Side-chain swaps in an antibody against a REM-1 domain

How can an antibody grip helices covered in glutamate, lysine and arginine? Such side chains are comfortable in water, and burying them carries a cost unless the binder supplies suitable partners. That was the problem posed by this site on the REM-1 domain of protein kinase C-like 2 from Schizosaccharomyces pombe.

The target's sequence was: NYDTPLTISKISFLLQQLEFKLSVEEQYRKGIEKMAKLYEREHDRRSIAEAEKKYVESAQKITLLKQALKRYHDLHIE

The starting antibody Fv was: VH: QVQLVQSGAEVKKPGASVKVSCKASGYTFRLAPMHWVRQAPGQGLEWMGYIIRELGEIKYNEKFKGKATMTSDTSASTAYMELSSLRSDDTAVYYCARGLSFFHPFHYWGQGTTVTVSS VL: DIVMTQSPSTLSASVGDRVTITCKASQSIDDDLAWYQQKPGKAPKLLISDADYLESGVPSRFSGSGSGTEFTLTISSLQPDDFATYFCQQGEGPPLTFGQGTKLEIK

Co-folded model of the target and the binder:
């Protein structure tokens, strides 16, 4: 049964890709936090507002990536 | 000026629950997490988790999953932490804390809420 | 979990002394380390962020240094107001663990 081994391998590969993308996005979010810290020290309200916008966008991506990981993880366990 | 004001001290019996509040004023960044920190008598500080009100994002220290429930009221700038099935070793001072923006070190601390659990 | 280990646990010193408190992380936390001061019955007060950034309103006799796994808090000339317990905390990732504390006592 060729389809079963390939399907399991494909799901494992997709999980790996999603975990990598999540890791990169979490690092990006941490970078936004560090930049915002610097802007707060400089009292740069405009840059803080832009950091807030980027943080919201990153949080939404992280939520979607986590939902995708859970879905494929549940399939992989079957 | 950011201020965090917590609810008053509580004395509870084992098996009860308690809900501690933390009201924030003087807000500089709406997405900053509100953290909760525990300090048992004569002991050090333990991070319990955070909530980000605007995103509904919650992260618990695994040690306190099932014990602590964090919520917030967006209209009143108030965060809550409920402790369930209290035991004597839940006796501690509970702090809310937050940084200037995201996960900064904690620039602002509530005054602490003493929860005493005794039979 | 990243374990933060402080030394010494208790430090006795006199006014005017230079004191150093060390904090070691079980893995690299880059410069994501904070130092807090806590007096009895009070909430902690942030002194140092990012290992070496002195927070506003904190006396210049306080300084921090280090990166990676080993960090120090230094008080260049101890004052009576500096009696307290000091905690380090890593901010690299959850759980955001604290060191066990260093109690600074007057000799």
């Amino acid at each position: 049964n060729y389809d079963t081994p390939l399907t399991i391998s494909k799901i494992s590969f997709l999980l790996q890709q999603l975990e990598f993308k999540l890791s990169v996005e979490e690092q990006y979010r941490k970078g936004i936090e560090k930049m915002a810290k610097l802007y707060e020290r400089e009292h740069d309200r405009r840059s803080i507002a832009e950091a807030e916008k980027k943080y919201v966008e990153s949080a939404q991506k992280i939520t979607l990536l986590k939902q995708a990981l859970k879905r494929y993880h549940d399939l992989h366990i079957e | 000026q950011v201020q965090l004001v917590q609810s008053g001290a509580e004395v509870k019996k084992p098996g009860a629950s308690v809900k501690v509040s933390c009201k924030a004023s003087g807000y500089t960044f709406r997405l900053a997490p509100m953290h909760w920190v525990r300090q048992a008598p004569g002991q050090g500080l333990e991070w319990m988790g955070y909530i980000i009100r605007e995103l509904g994002e919650i992260k618990y220290n695994e040690k306190f999953k099932g014990k602590a429930t964090m919520t917030s009221d967006t209209s009143a700038s108030t965060a809550y932490m409920e402790l369930s099935s209290l035991r004597s070793d839940d006796t501690a001072v509970y702090y809310c804390a937050r940084g200037l923006s995201f996960f900064h070190p904690f620039h602002y601390w509530g005054q602490g809420t003493t929860v005493t659990v005794s039979s | 979990d990243i374990v933060m280990t402080q030394s010494p646990s208790t430090l006795s010193a006199s006014v005017g002394d230079r004191v150093t408190i060390t904090c070691k992380a079980s893995q690299s936390i880059d410069d994501d380390l904070a130092w807090y001061q806590q007096k009895p019955g009070k909430a902690p007060k942030l002194l140092i962020s990012d290992a070496d950034y002195l927070e506003s309103g904190v006396p210049s006799r306080f300084s921090g240094s280090g990166s990676g796994t080993e960090f120090t808090l230094t008080i260049s000339s101890l004052q009576p107001d500096d009696f307290a317990t000091y905690f380090c905390q890593q901010g690299e990732g959850p759980p955001l663990t604290f060191g066990q504390g260093t109690k600074l006592e007057i000799k």

Every structure and every shift in binding came from prediction, not measurement. Residues were numbered sequentially along each chain, not by an antibody scheme. Each mutant was built on the running best and compared with it, and its swaps were carried forward only if it took the lead.

With heavy-chain F103S, predicted binding rose, and this mutant became the running best. The phenylalanine, in CDR-H3, had rested against the target's E33 and Y55. Serine kept only the E33 contact, while neighbouring heavy-chain F102 reached target A51. Removing a bulky ring may have let the loop settle more comfortably.

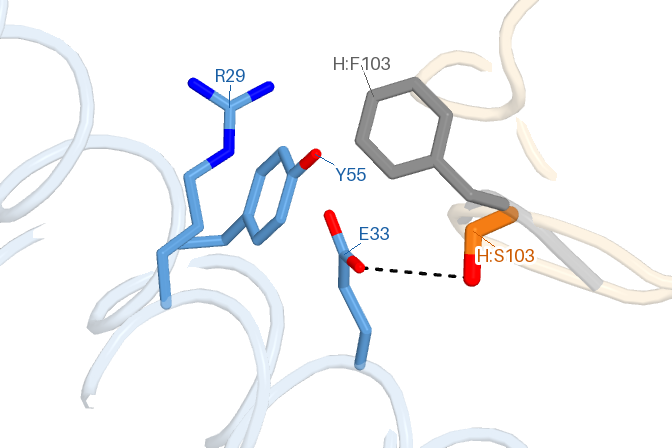
Heavy-chain F103S, with the old side chain in gray, the new one in orange, and target R29, E33 and Y55 in blue. Here and below, any dashes link polar atoms that lie close in one sampled model; only those that persist from model to model count as bonds in the text.

The heavy-chain L100P/P105S mutant was expected to keep about the affinity of the running best. In CDR-H3, the new proline sat more closely against target E40 than leucine had, while serine gave up a faint touch on target K37. A salt bridge formed to target K30, but packing on target A51 and E52 was lost.

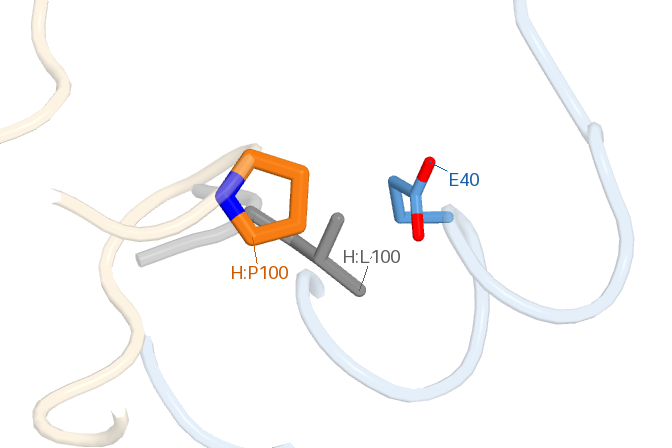
Heavy-chain L100P beside target E40.

For light-chain Y53T/G93D, modelled binding suffered. The CDR-L2 tyrosine had lain against target R41, which threonine hardly reached, and the CDR-L3 aspartate found no steady partner. Light-chain D32 also lost its salt bridge to target K30. Either swap could have been responsible.

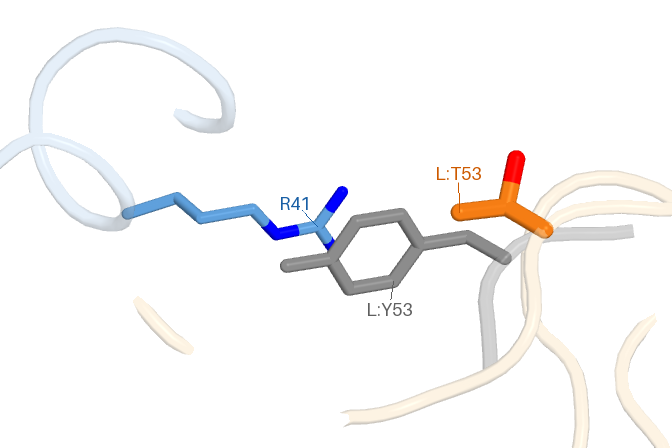
Light-chain Y53T beside target R41.

Given heavy-chain L100P/P105Q, computed binding stayed about level. Proline again met target E40, and glutamine only brushed target K37, like the proline it replaced. Heavy-chain H104 gained a hydrogen bond to target E33 while light-chain D32 lost its bridge to target K30, so contacts were traded without evident benefit.

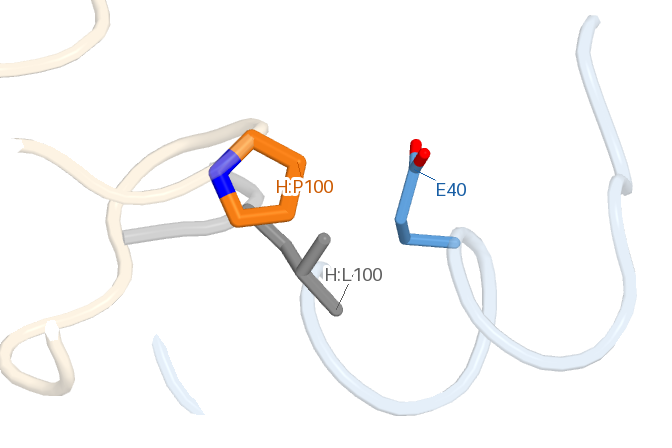
Heavy-chain L100P and target E40 in this mutant.

The heavy-chain F29Y mutant gained slightly in predicted affinity and became the running best. This CDR-H1 ring had touched the target's I48 and E52. As tyrosine it kept I48 and exchanged E52 for E40, where it both packed and hydrogen-bonded. A hydroxyl suits a carboxylate neighbour, which plausibly explained the small gain.

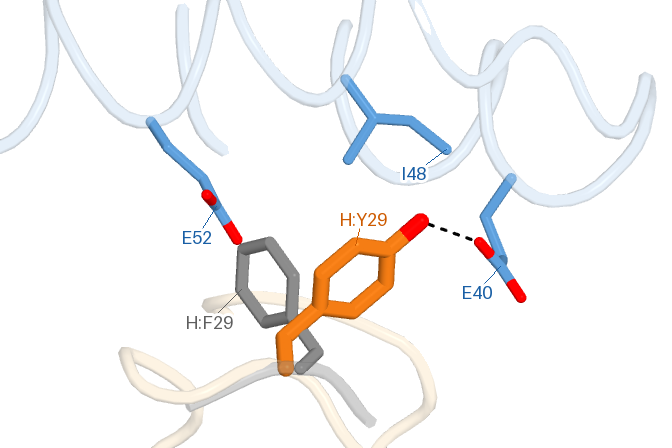
Heavy-chain F29Y among target E40, I48 and E52.

As for heavy-chain L100R/F102Y, predicted binding was essentially unaffected. Arginine added a salt bridge to target E40, where leucine had merely packed, and tyrosine kept the old ring's contacts with target E33, A36, E52 and Y55, though not A51. Heavy-chain Y29 lost its hold on target E40, so one partner for that glutamate may simply have replaced another.

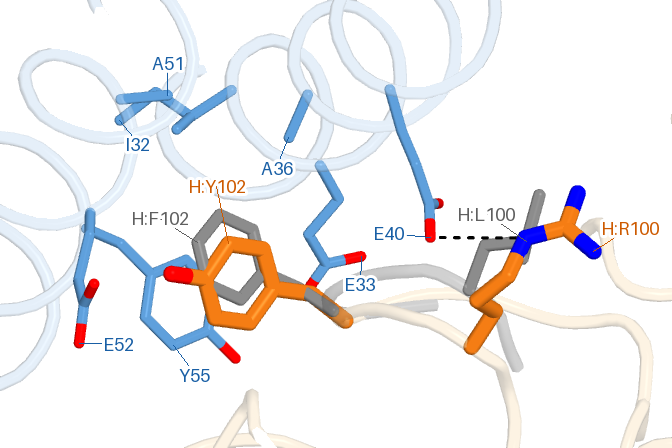
Heavy-chain L100R/F102Y with target E33, A36, E40, A51, E52 and Y55.

Computed binding dropped with heavy-chain Y29G/S101Q/F102N. Glycine abandoned the tyrosine's contacts with target E40 and I48, and asparagine retained only target Y55 from the phenylalanine's broad footprint. Glutamine packed on target A36 and hydrogen-bonded to E40, but that apparently could not offset removing both aromatic rings. No swap could be blamed individually.

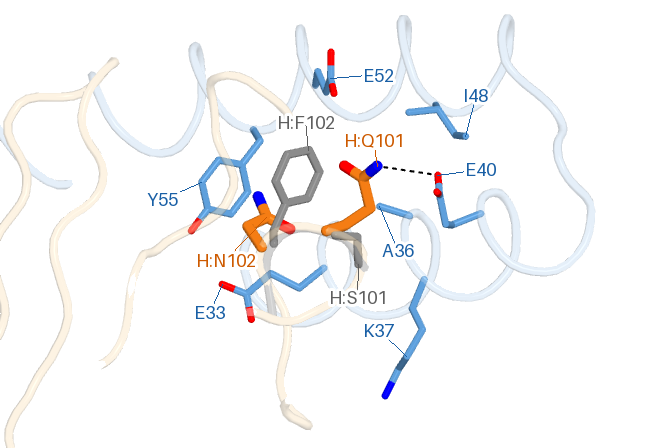
Heavy-chain S101Q/F102N with target E33, A36, E40, E52 and Y55.

The mutant combining heavy-chain Y29F/S103F with light-chain Y53V lost a great deal of predicted affinity. Heavy-chain position 29 gave up its hydrogen bond to target E40, the bulky ring returned beside target E33, and valine scarcely reached target R41. Undoing both earlier gains probably contributed, although the valine's share could not be separated here.

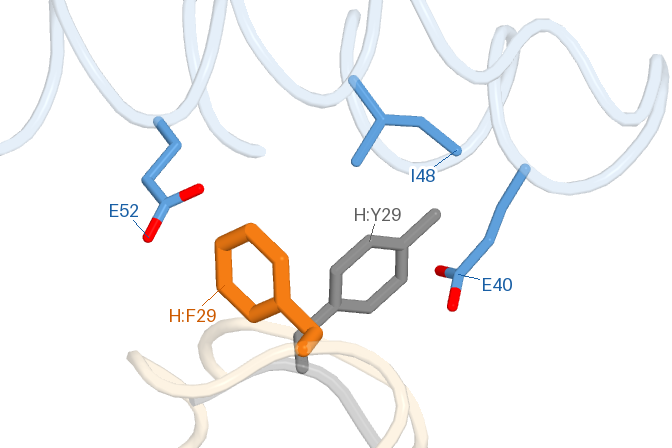
Heavy-chain Y29F among target E40, I48 and E52.

With heavy-chain Y27Q/F102W/S103H, modelled binding suffered. Position 27 of the heavy chain had no steady contact before or after. Tryptophan covered much the same surface as phenylalanine, apart from target E33, and histidine added hydrogen bonds to target E33 and Y55. Yet heavy-chain Y29 came away from target E40. Enlarging adjacent CDR-H3 residues may have disturbed the surrounding fit.

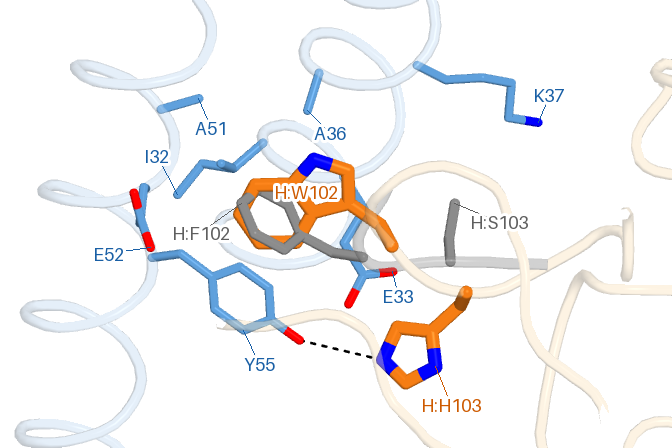
Heavy-chain F102W/S103H with target E33, A36, A51, E52 and Y55.

Given heavy-chain L31A and light-chain G91D, predicted binding rose, and both were carried forward. In CDR-H1, alanine gave up leucine's contact with target V56 but stayed against E52, which now hydrogen-bonded to the backbone of heavy-chain R30 and A31. In CDR-L3, glycine had grazed target K30, whereas aspartate grazed K37. Either a closer backbone approach or extra negative charge near the lysines might have helped.

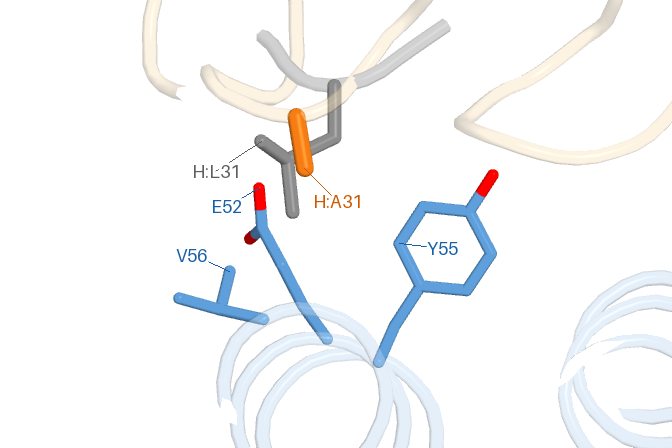
Heavy-chain L31A beside target E52, Y55 and V56.

The heavy-chain S101Y mutant was predicted to lose affinity. Serine had rested against target E40; tyrosine did too, adding a hydrogen bond there and reaching target I48. However, heavy-chain A31 lost its packing on target E52, and light-chain E92 its salt bridge to target K30. The large ring seemed to win local contacts at the expense of the wider fit.

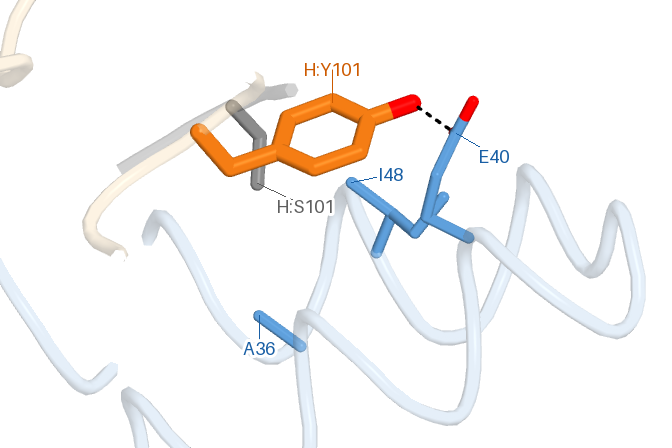
Heavy-chain S101Y among target A36, E40 and I48.

For heavy-chain P105R, computed binding improved, giving a new running best. Proline had hardly met target K37. Arginine lay along that lysine, hydrogen-bonded to its backbone and formed a salt bridge with target E40, which also gained hydrogen bonds from heavy-chain S101 and S103. This network presumably outweighed both the nearby like charge and the loss of light-chain links to target K37 and R41.

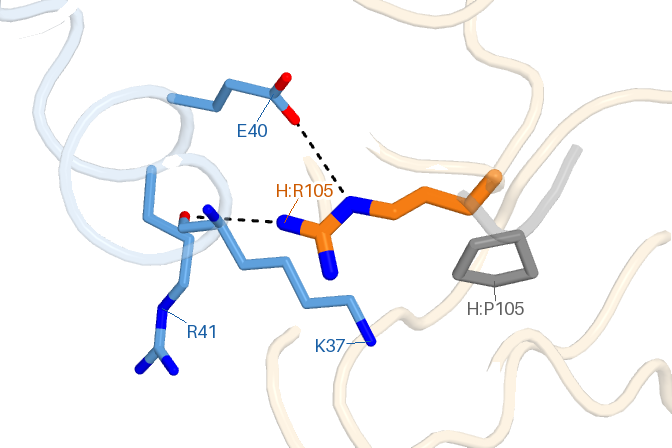
Heavy-chain P105R with target K37, E40 and R41.

Predicted binding stayed about level with light-chain E92Q. The CDR-L3 glutamate had formed a salt bridge with target K30, whereas neutral glutamine made no lasting contact. That bridge was apparently worth little, as often happens when water can satisfy both charges nearly as well.

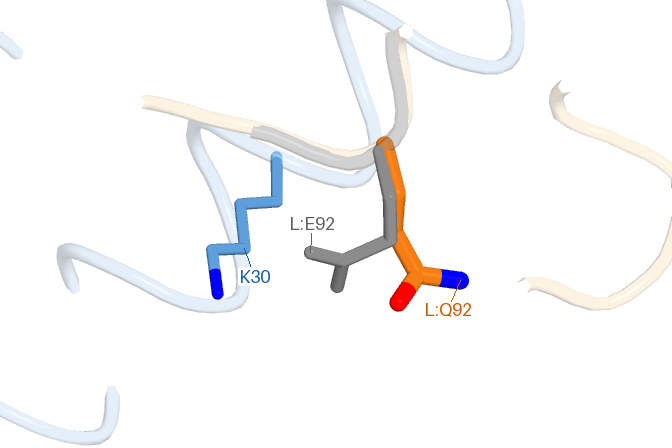
Light-chain E92Q beside target K30.

The mutant with heavy-chain L100Y and light-chain E92D was expected to roughly match the running best in affinity. Tyrosine extended beyond leucine's contact with target E40 to H43 and I48. Aspartate preserved the bridge to target K30 and added a hydrogen bond through its own backbone. The contacts did not explain why these additions brought no gain.

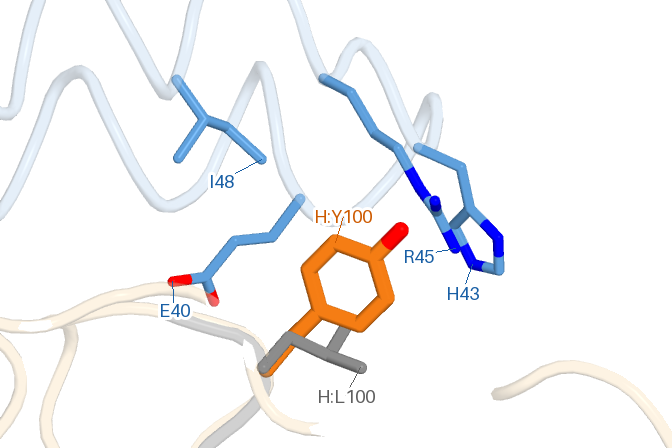
Heavy-chain L100Y with target E40, H43, R45 and I48.

As for light-chain Y53V alone, modelled binding was largely unaffected. Valine lost the tyrosine's hydrogen bond to the backbone of target R41, but this time still packed against that residue. The ring thus looked dispensable in this setting, suggesting that the earlier large loss involving this valine owed more to the accompanying heavy-chain swaps.

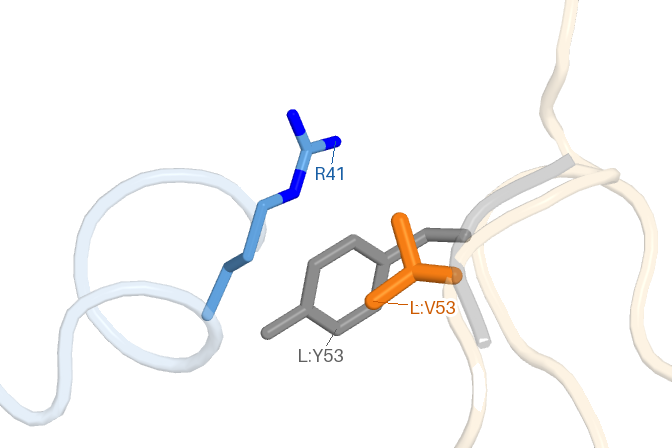
Light-chain Y53V beside target R41.

Given heavy-chain L55M/R105Q and light-chain E92W, computed binding held about steady. In CDR-H2, methionine added target Y55 to leucine's contacts with V56 and A59. Glutamine surrendered the arginine's bridge to target E40 and most of its contact with K37, while tryptophan exchanged the bridge to target K30 for a backbone hydrogen bond. The other swaps may have compensated for losing the arginine.

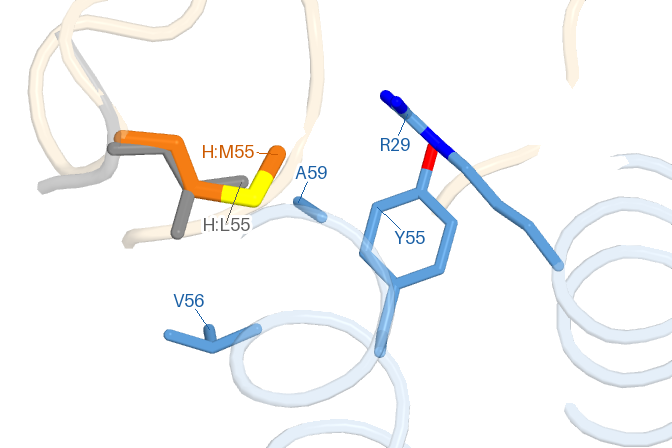
Heavy-chain L55M with target R29, Y55, V56 and A59.

The heavy-chain A31H/I52V/L55V mutant gained predicted affinity and became the running best. Histidine kept alanine's backbone hydrogen bond to target E52, added one from its side chain and reached target V56. In CDR-H2, heavy-chain V52 settled on target Y55, which isoleucine had only grazed, and heavy-chain V55 met target A59 and Q60 in place of V56 and A59. Heavy-chain Y50 also gained a hydrogen bond to target R29. Shorter side chains may have let this loop draw closer, but the credit belonged to the set.

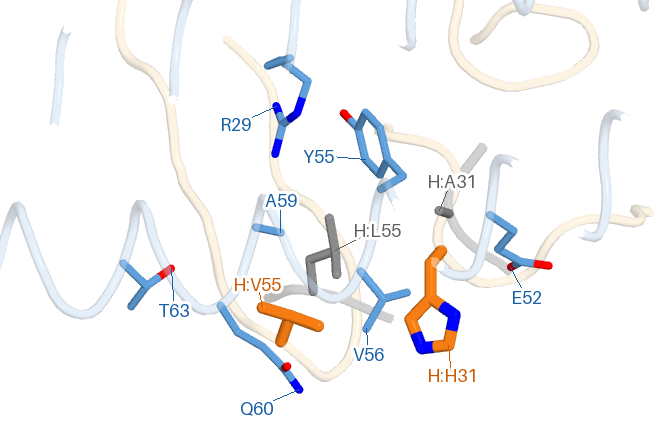
Heavy-chain A31H/L55V with target E52, Y55, V56, A59 and Q60.

With heavy-chain S101Y and light-chain D32Y, modelled binding suffered badly. The CDR-L1 aspartate had formed salt bridges with target K34 and K37, and tyrosine merely lay against them. The heavy-chain tyrosine reached target I48 but lost serine's hydrogen bonds to E40, and the CDR-H1 backbone let go of target E52. Since that swap had already hurt alone, removing the acid could only be suspected of deepening the loss.

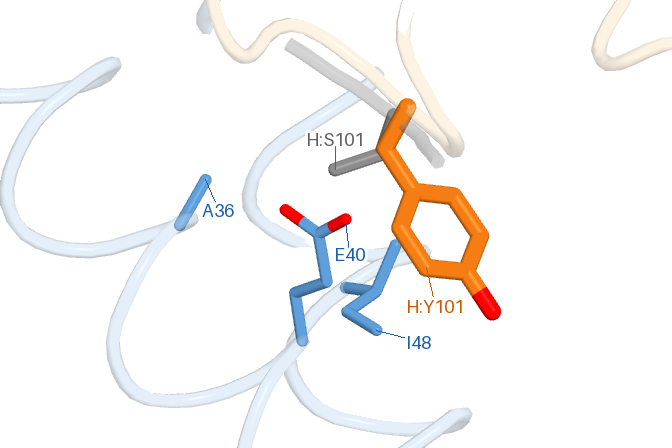
Heavy-chain S101Y with target A36, E40 and I48 in this mutant.

Predicted binding dropped with heavy-chain E57Y/L100H. In CDR-H2, tyrosine kept the glutamate's contacts with target A59 and I62 but replaced its salt bridge to target R29 with simple packing, and heavy-chain Y50 lost its bond to that arginine. Histidine rested on target E40 as leucine had. The lost polar partners of target R29 were the likelier cause, though neither swap was tested alone.

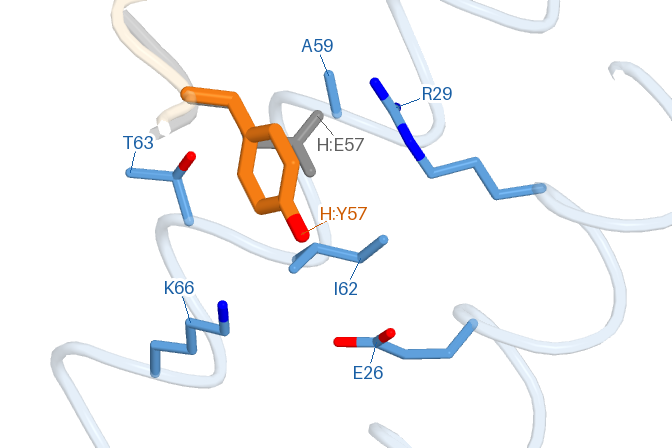
Heavy-chain E57Y with target R29, A59, I62 and K66.

The best design overall carried heavy-chain F29Y/L31H/I52V/L55V/F103S/P105R and light-chain G91D. It was predicted to bind far better than the start, with a confidently modelled interface.

Its sequence was: VH: QVQLVQSGAEVKKPGASVKVSCKASGYTYRHAPMHWVRQAPGQGLEWMGYIVREVGEIKYNEKFKGKATMTSDTSASTAYMELSSLRSDDTAVYYCARGLSFSHRFHYWGQGTTVTVSS VL: DIVMTQSPSTLSASVGDRVTITCKASQSIDDDLAWYQQKPGKAPKLLISDADYLESGVPSRFSGSGSGTEFTLTISSLQPDDFATYFCQQDEGPPLTFGQGTKLEIK

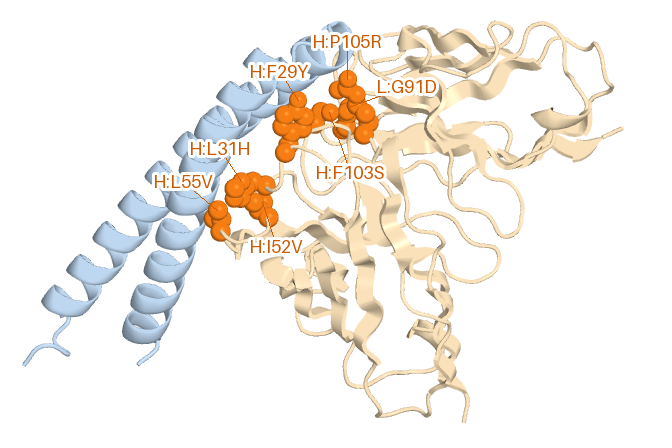
The final complex, with the target in pale blue, the binder in pale orange and side chains that differ from the start as orange spheres.

What, then, did this target want? The predictions favored a CDR-H3 that gathered polar partners around target E40, with small serines at heavy-chain 101 and 103 and an arginine at 105, although one combination did as well without the arginine. Between the serines, they favored phenylalanine, or possibly tyrosine, at heavy-chain 102 against target E52 and Y55. In CDR-H1, tyrosine at heavy-chain 29 had a slight edge beside target I48, and hydrogen bonds from heavy-chain 30 and 31 to target E52 accompanied gains. So did compact hydrophobic residues at heavy-chain 52 and 55, as part of a set.

The predictions also favored designs that kept acids facing the target's basic residues, especially heavy-chain E57 at target R29 and light-chain D32 at target K34 and K37, with light-chain D50 and D91 nearby. Light-chain 92 and heavy-chain 100 were more forgiving. They argued against large rings at heavy-chain 101 and 103 and, less certainly because the swaps came in groups, against stripping the aromatics from heavy-chain 29 and 102 or replacing heavy-chain E57 or light-chain D32 with tyrosine.